Mutations in an antibody Fv modelled against a phage terminase small subunit

The starting design is an antibody Fv that sits on a helical surface of the terminase small subunit from Caudoviricetes. All structures and outcomes here come from computation, not from experiment. Residues are numbered sequentially along each chain, without an antibody numbering scheme.

Target sequence: MSEVERQLKALDAQLDASRVHVSLRDAVLRLQKNRDFIKVINEQFLVHECARYVHCSADPALDPASRADALAIAQAAGHLKRFLSVMVTMGNHAESQIPDIEREKDDIRSQEADD

Starting design: VH: QVQLPESGPRLVKPSETLSLTCSVSGESSDYITEKETWIRQHPGKGLEWIGNILNKIVTIYSPSLKTRLTISIDTSKNQFYLRLNSATAADTAVYYCAREVLIVSPDVPLTVDEHVWGQGTTVTVSS VL: DIVMTQSPLSLPVTPGEPASISCRSSQSLLGSDGNNELDWYLQKPGQSPQLLIYLASKRASGVPDRFSGSGSGTYFTLKISRVEAEDVGVYYCMQDRRLRNTFGQGTKVEIK

Predicted structure:
Amino acid sequence: MSEVERQLKALDAQLDASRVHVSLRDAVLRLQKNRDFIKVINEQFLVHECARYVHCSADPALDPASRADALAIAQAAGHLKRFLSVMVTMGNHAESQIPDIEREKDDIRSQEADD
Amino acid sequence: QVQLPESGPRLVKPSETLSLTCSVSGESSDYITEKETWIRQHPGKGLEWIGNILNKIVTIYSPSLKTRLTISIDTSKNQFYLRLNSATAADTAVYYCAREVLIVSPDVPLTVDEHVWGQGTTVTVSS
Amino acid sequence: DIVMTQSPLSLPVTPGEPASISCRSSQSLLGSDGNNELDWYLQKPGQSPQLLIYLASKRASGVPDRFSGSGSGTYFTLKISRVEAEDVGVYYCMQDRRLRNTFGQGTKVEIK
């Protein structure tokens, strides 16, 4: 086993990780076009429920613990929105790196052929 | 904080191996890219990229040094290393290490979360 | 390898005036994700380099807003809106578009 074989295995692992991120991005993009996902997640959870719980978090008729819980629930909508956006951004970046990783593998193989 | 090695030899004899250690602190589990880099600067000259470690596993070397160069990382010690075999006077330089962490920010654009350089270590290769 | 060419190589400045440095790459630094992978560094006299600008236009933490970066593809510019005495040193661009990074030659900025 040569140093070249170790480098190629590391580059393959990086390609695999990159392809996982691309696959997750593609899945999120498909979800964003799905009618049920739009209705239940994008509209009901991220907008309507989020707004309702924000109002609850400032309601003086609720005790402080109930107001804190309402804020935590509203923040969950924010966290989900960010998670979906992160998956798209990570996938886009991973995809942009794949050609250079493959180029480096080709360069390393050319060097080994000279051995 | 990135730290260049304890006082490894500042004077290296020709044909011997130049060895440097850089200590890092902190770790983000959310990073998109983590890169540990070695850079050198010859007297009165600009910066020269030597090589890096991408995401703890991928090593990339400068073509001009690749036959003599080894870069490695020990994640259990939070250290990464430079070894340059068969040193010559042309290897006399200030050697820097650097670490960069790229993450996705709350507004979704790519953001540098950490970027730090060591102080630099002057290495002289002479008989 | 991508060649990075800076202009000018020497830039005498008067405090309070603007300054501009350009950097050209032999290949596009624009990735399919829309990011230009070009960084700007400053090495002040006697110090290690520090990151000023990443992804062509984003300021690193703690960098004053008088520094700005712009450009896309193969041509990039670093601007200092009002030069201060502490801004002297050598400025470098670096491409991070390829796994094998490359630096420009450097631009020495000094007070007239």

CDR-H2 lies against target Ala10, Leu11 and Gln14 and also reaches Glu104. CDR-H3 covers the target from Arg82 to His93, with CDR-H1 touching Met90. The VL contacts are more polar: CDR-L1 meets target Asn92, His93, Ser96 and Gln97, while CDR-L3 arginines form salt bridges with Asp100, Glu104 and Asp107. Each step mutates the current lead, initially this design, and is compared with it.

Step 1, VH I60S + VL L99V, ranks far worse. In the lead, VH Ile60 in CDR-H2 and VL Leu99 in CDR-L3 both rest against target Glu104, and Leu99 also touches Ile101 and hydrogen-bonds to Asp100 through its backbone. The variant cannot be placed reliably on the target. Shortening both side chains may hollow out a shared patch, though neither can be blamed alone.

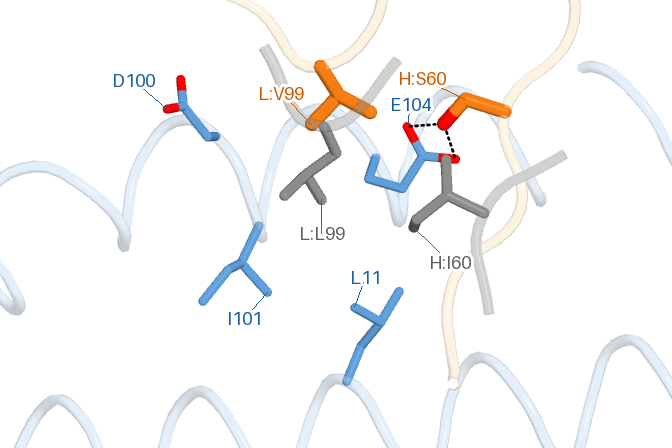
VL L99V and VH I60S near target Leu11, Asp100, Ile101 and Glu104, with old side chains in gray, new ones in orange and target residues in blue. Only one of the repeated predictions is pictured each time, with dashes for its possible hydrogen bonds; the text goes by what most predictions agree on, which may be fewer bonds.

Step 2, VH N55L + VH L110N, is strongly disfavored by the calculation. Leucine cannot make the side-chain hydrogen bond from Asn55 in CDR-H2 to target Gln14, and asparagine offers less nonpolar surface than Leu110 in CDR-H3 presents to target His93. Either mismatch could matter, but the modelled complex is too uncertain to show new contacts.

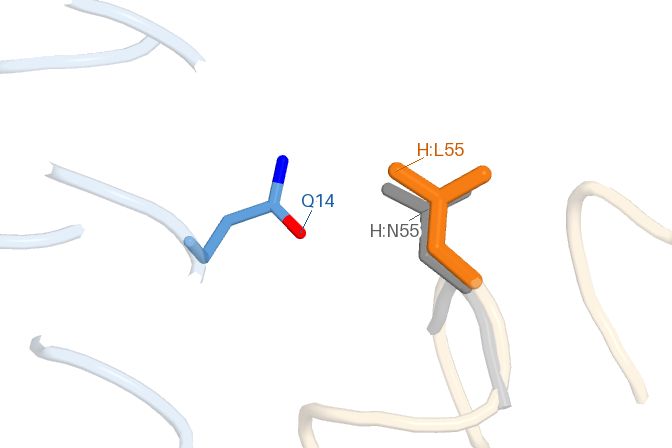
VH N55L beside target Gln14, with the variant laid onto the earlier design's pose.

Step 3, VH L54I + VH P109Q, outperforms the starting design in silico. Neither position, in CDR-H2 and CDR-H3 respectively, touches the target consistently before or after. Elsewhere, VH Leu102 comes to lie against target His93, and the VH Pro106 backbone gains a hydrogen bond to Arg82. The effect is probably indirect, perhaps because removing a proline lets CDR-H3 settle differently. This variant becomes the current lead.

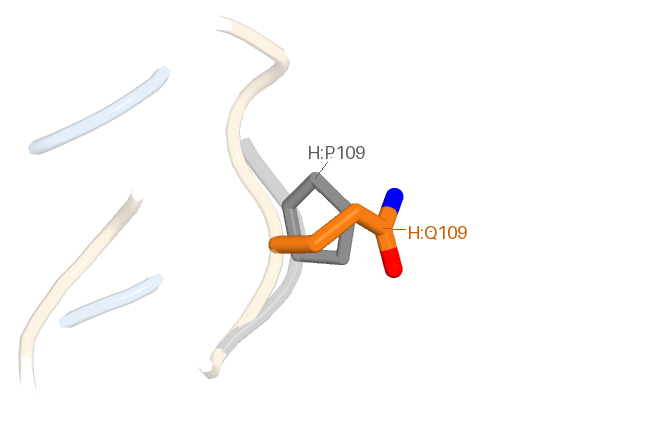
VH P109Q, with no target residue close enough to be drawn.

Step 4, VH Y61L + VL L99D, is expected to reduce affinity. VH Tyr61 in CDR-H2 hydrogen-bonds to target Glu3 in the lead, whereas leucine makes no lasting contact, and the VH Thr59 backbone bond to Gln7 also goes. VL Asp99 keeps the backbone bond to target Asp100 but gives up leucine's packing and brings two negative charges together, a plausible penalty. The pair is dropped.

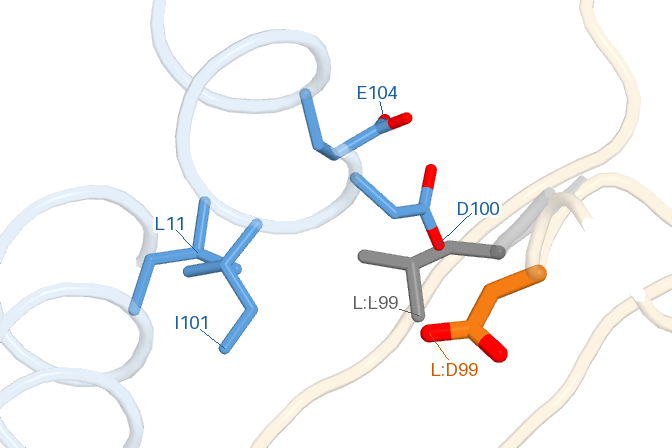
VL L99D among target Leu11, Asp100, Ile101 and Glu104.

In step 5, VH L102G + VL R100H ranks worse and is not kept. Glycine removes the CDR-H3 contact with target His93. In CDR-L3, histidine still touches target Glu104, but a hydrogen bond replaces arginine's salt bridge, probably a poorer match for this acidic patch. VH Asn55 also loses target Gln14, and VH Val104 loses Thr89.

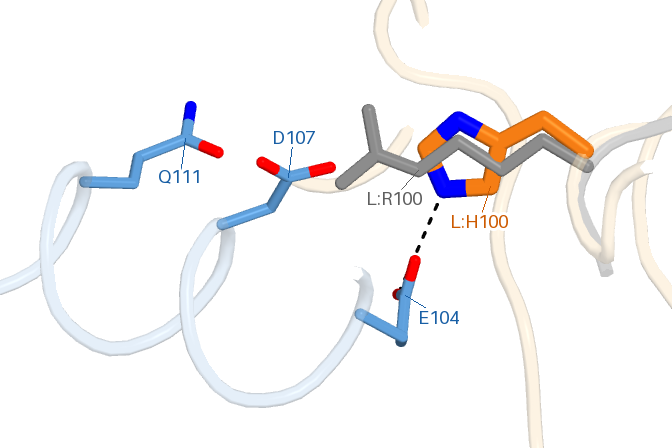
VL R100H near target Glu104, Asp107 and Gln111.

Step 6, VH S105E + VH P106Y, leaves the ranking essentially unchanged, so the lead stays. In CDR-H3, Ser105 only grazes target Arg82, and glutamate makes no stable contact despite its complementary charge. Tyr106 lies against Arg82 in place of proline's backbone hydrogen bond, which may be a roughly even trade.

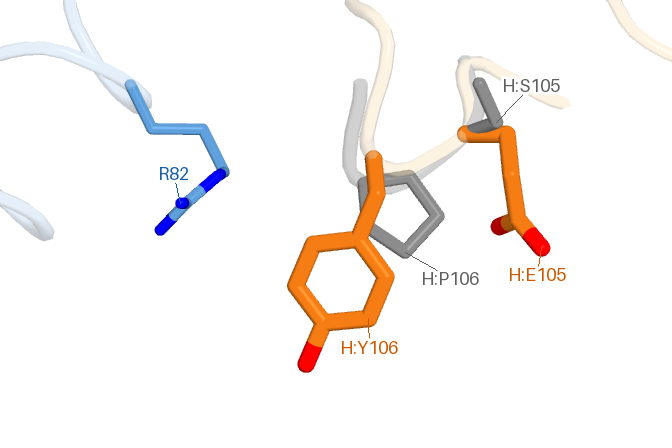
VH P106Y and VH S105E beside target Arg82.

With VH I32Q + VH V108L, step 7 underperforms in silico and is set aside. Gln32 in CDR-H1 still meets target Met90, though a polar amide is a less natural partner for methionine than isoleucine is. In CDR-H3, Val108 touches target Ser85 and Val86, while the longer leucine keeps only Ser85, suggesting a poorer fit. VH Leu102 also leaves His93.

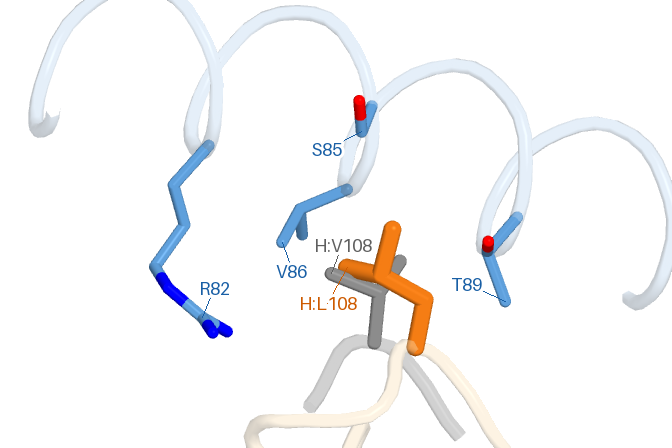
VH V108L near target Arg82, Ser85, Val86 and Thr89.

Step 8, VH Y31F + VH Y61H, ranks about level with the lead and does not replace it. Phe31 in CDR-H1 brushes target Met90, where tyrosine had no regular contact. His61 gives up the hydrogen bond to target Glu3 and only skims Gln7, and the VH Thr59 bond to Gln7 disappears. These two bonds therefore seem dispensable, at least alongside Phe31.

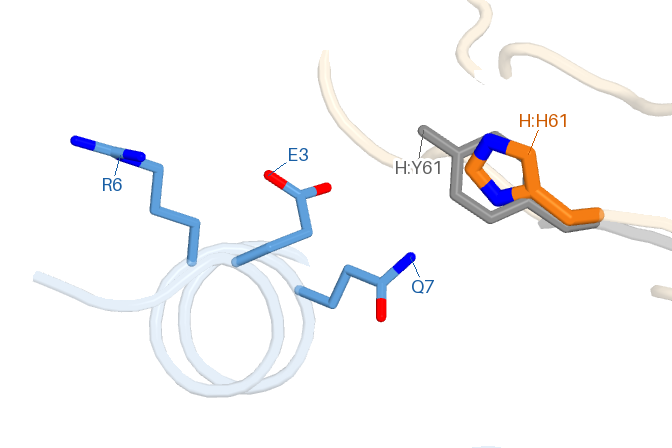
VH Y61H near target Glu3, Arg6 and Gln7.

The calculation neither favors nor disfavors step 9, VH P106I + VL D33N. Ile106 retains the backbone hydrogen bond to target Arg82, which needs no particular side chain. In CDR-L1, Asn33 preserves aspartate's shape and its contacts with target Asn92 and Ser96, but loses both the packing and the hydrogen bond at His93. VH Leu102 leaves His93 too. The lead is unchanged.

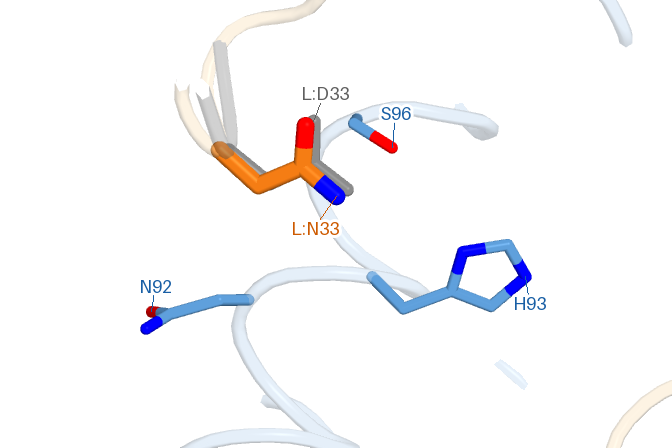
VL D33N beside target Asn92, His93 and Ser96.

Step 10, VL D33T + VL E37H, is disfavored and discarded. Of aspartate's three target partners, Thr33 keeps only Asn92, and His37 loses glutamate's hydrogen bond to Gln97. VL Ser32 and Arg97 lose their contacts with target Ser96, and VH Leu102 its contact with His93. A new salt bridge from VL Arg97 to Asp100 and new VH Tyr61 packing on Glu3 and Gln7 apparently cannot offset the loosening around CDR-L1.

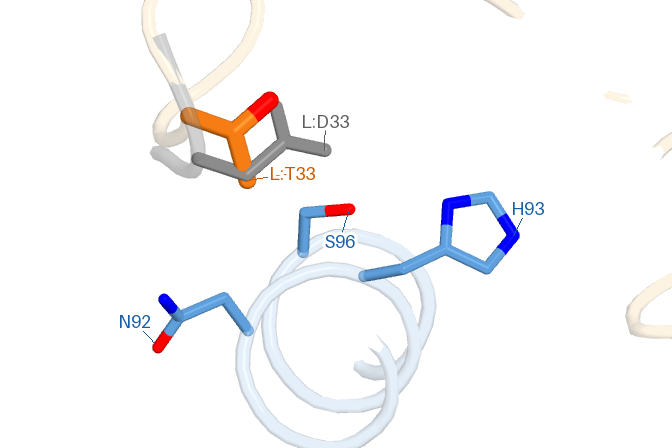
VL D33T beside target Asn92, His93 and Ser96.

Step 11, VH V104H + VL G31Q, is expected to reduce affinity sharply. His104 in CDR-H3 keeps valine's contacts with target Val86 and Thr89, adding Met90 and a backbone bond to Arg82. Gln31 in CDR-L1 lies against target Ser96, which glycine hardly reached. VH Tyr61 and VL Arg97 also gain contacts, but VH Leu102 and VL Asp33 lose packing on His93, and VL Ser32 on Ser96. The bulkier residues may displace their neighbors, though the contacts do not explain so large a drop. Neither mutation is retained.

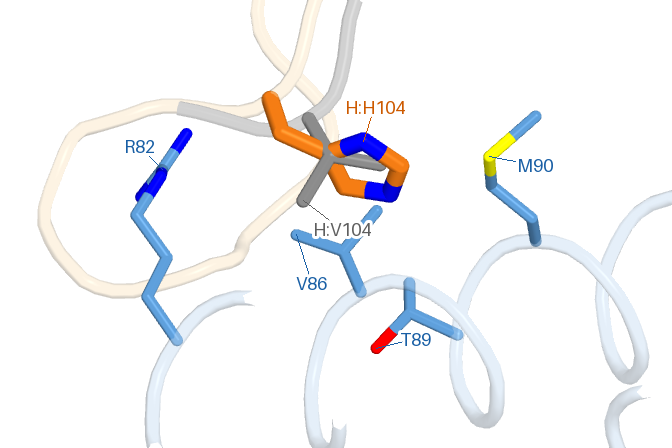
VH V104H among target Arg82, Val86, Thr89 and Met90.

In step 12, VH Y61G + VL D33A ranks worse, leaving the lead in place. Gly61 has no side chain to reach target Glu3, and Ala33 touches only Asn92. The bonds from VH Thr59 to target Gln7 and VL Glu37 to Gln97 vanish, as does VH Leu102 packing on His93. Like Thr33, Ala33 misses Ser96, which the tolerated Asn33 reaches, so that contact may matter.

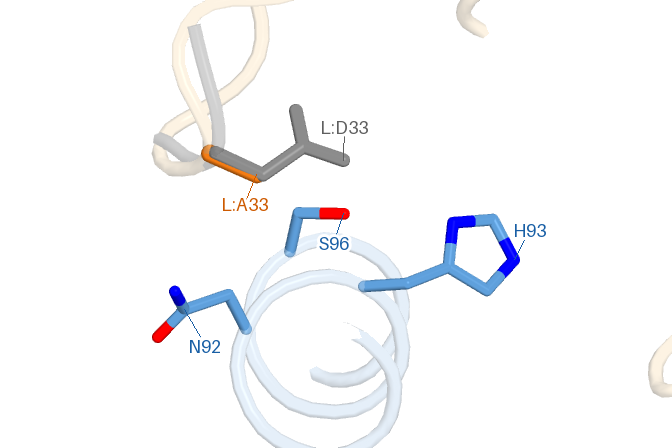
VL D33A beside target Asn92, His93 and Ser96.

Step 13, VH I57G + VH S105G, is favored by the calculation and becomes the current lead. Gly57 in CDR-H2 gives up most of isoleucine's contact with target Ala10. Gly105 forms a backbone hydrogen bond to target Arg82 as the one from VH Pro106 is lost. VH Val108 gains a backbone bond to Thr89 and VH Tyr61 packs against Glu3, although VH Leu102 leaves His93. Glycine's flexibility may let the loops seat better, but the two contributions cannot be separated.

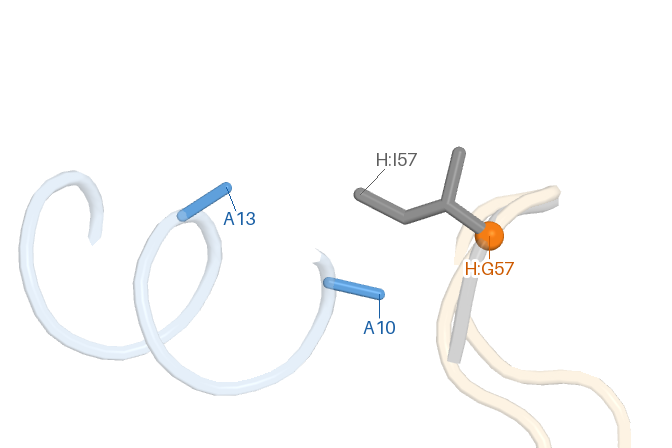
VH I57G near target Ala10 and Ala13.

Step 14, VH K56F + VH V108A, performs much like the new lead in silico and is not adopted. In CDR-H2, Phe56 covers target Ala13, Gln14 and Ala17, where lysine had no persistent contact. Ala108 keeps the backbone bond to Thr89 but no longer touches Ser85. VH Gly57, Thr59 and Leu110 gain contacts with target Arg6, Gln7 and Thr89, while VH Asn55, VH Tyr61 and VL Arg98 lose contacts with Gln14, Glu3 and Arg103. Gains and losses appear to cancel.

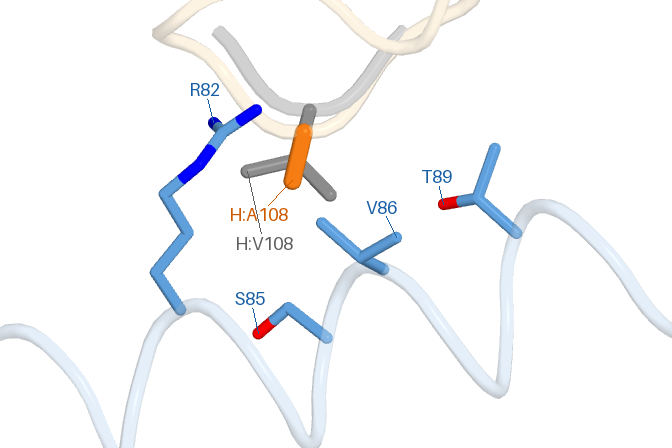
VH V108A near target Arg82, Ser85, Val86 and Thr89.

The best design overall comes from step 13 and carries VH L54I + I57G + S105G + P109Q, with VL unchanged. It ranks better than the start, and its interface is predicted with confidence.

Final design: VH: QVQLPESGPRLVKPSETLSLTCSVSGESSDYITEKETWIRQHPGKGLEWIGNIINKGVTIYSPSLKTRLTISIDTSKNQFYLRLNSATAADTAVYYCAREVLIVGPDVQLTVDEHVWGQGTTVTVSS VL: DIVMTQSPLSLPVTPGEPASISCRSSQSLLGSDGNNELDWYLQKPGQSPQLLIYLASKRASGVPDRFSGSGSGTYFTLKISRVEAEDVGVYYCMQDRRLRNTFGQGTKVEIK

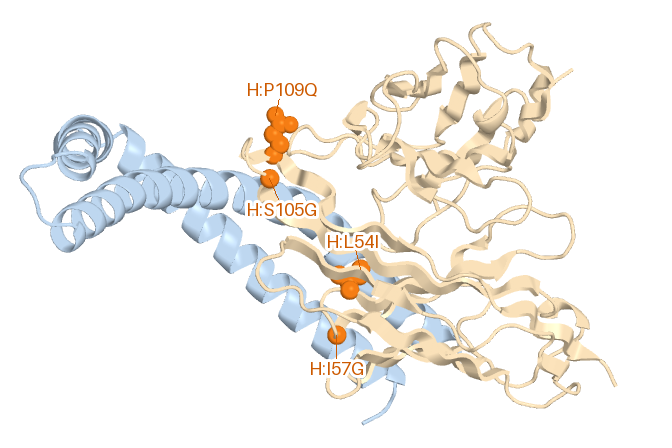
The whole final complex, with the target in pale blue, the binder in pale orange and side chains that differ from the start as orange spheres.

Because mutations come in pairs, the preferences of single positions are inferences. On this target, the predictions favor nonpolar side chains at VH Ile60 and VL Leu99 against target Ile101 and Glu104, at VH Ile32 against Met90, and at VH Leu110 against His93. Compact residues suit VH 104 and 108, along target Ser85 to Thr89. The acidic patch of target Asp100, Glu104 and Asp107 is matched by VL Arg98 and Arg100. Polar partners are favored at VL 33 (aspartate or asparagine), VL Glu37 opposite target Gln97, and VH Asn55 opposite Gln14.

The modelled gains come with Ile54, Gln109 and glycines at 57 and 105 in VH, and appear to owe more to loop seating than to larger side chains. Target Arg82 is held through the CDR-H3 backbone, and VH 106 tolerates varied residues. The predictions argue against shrinking VH 60 and VL 99 together, placing an acid beside target Asp100, enlarging VH 104 and VL 31 together, or stripping the CDR-L1 contacts around target Ser96 and Gln97.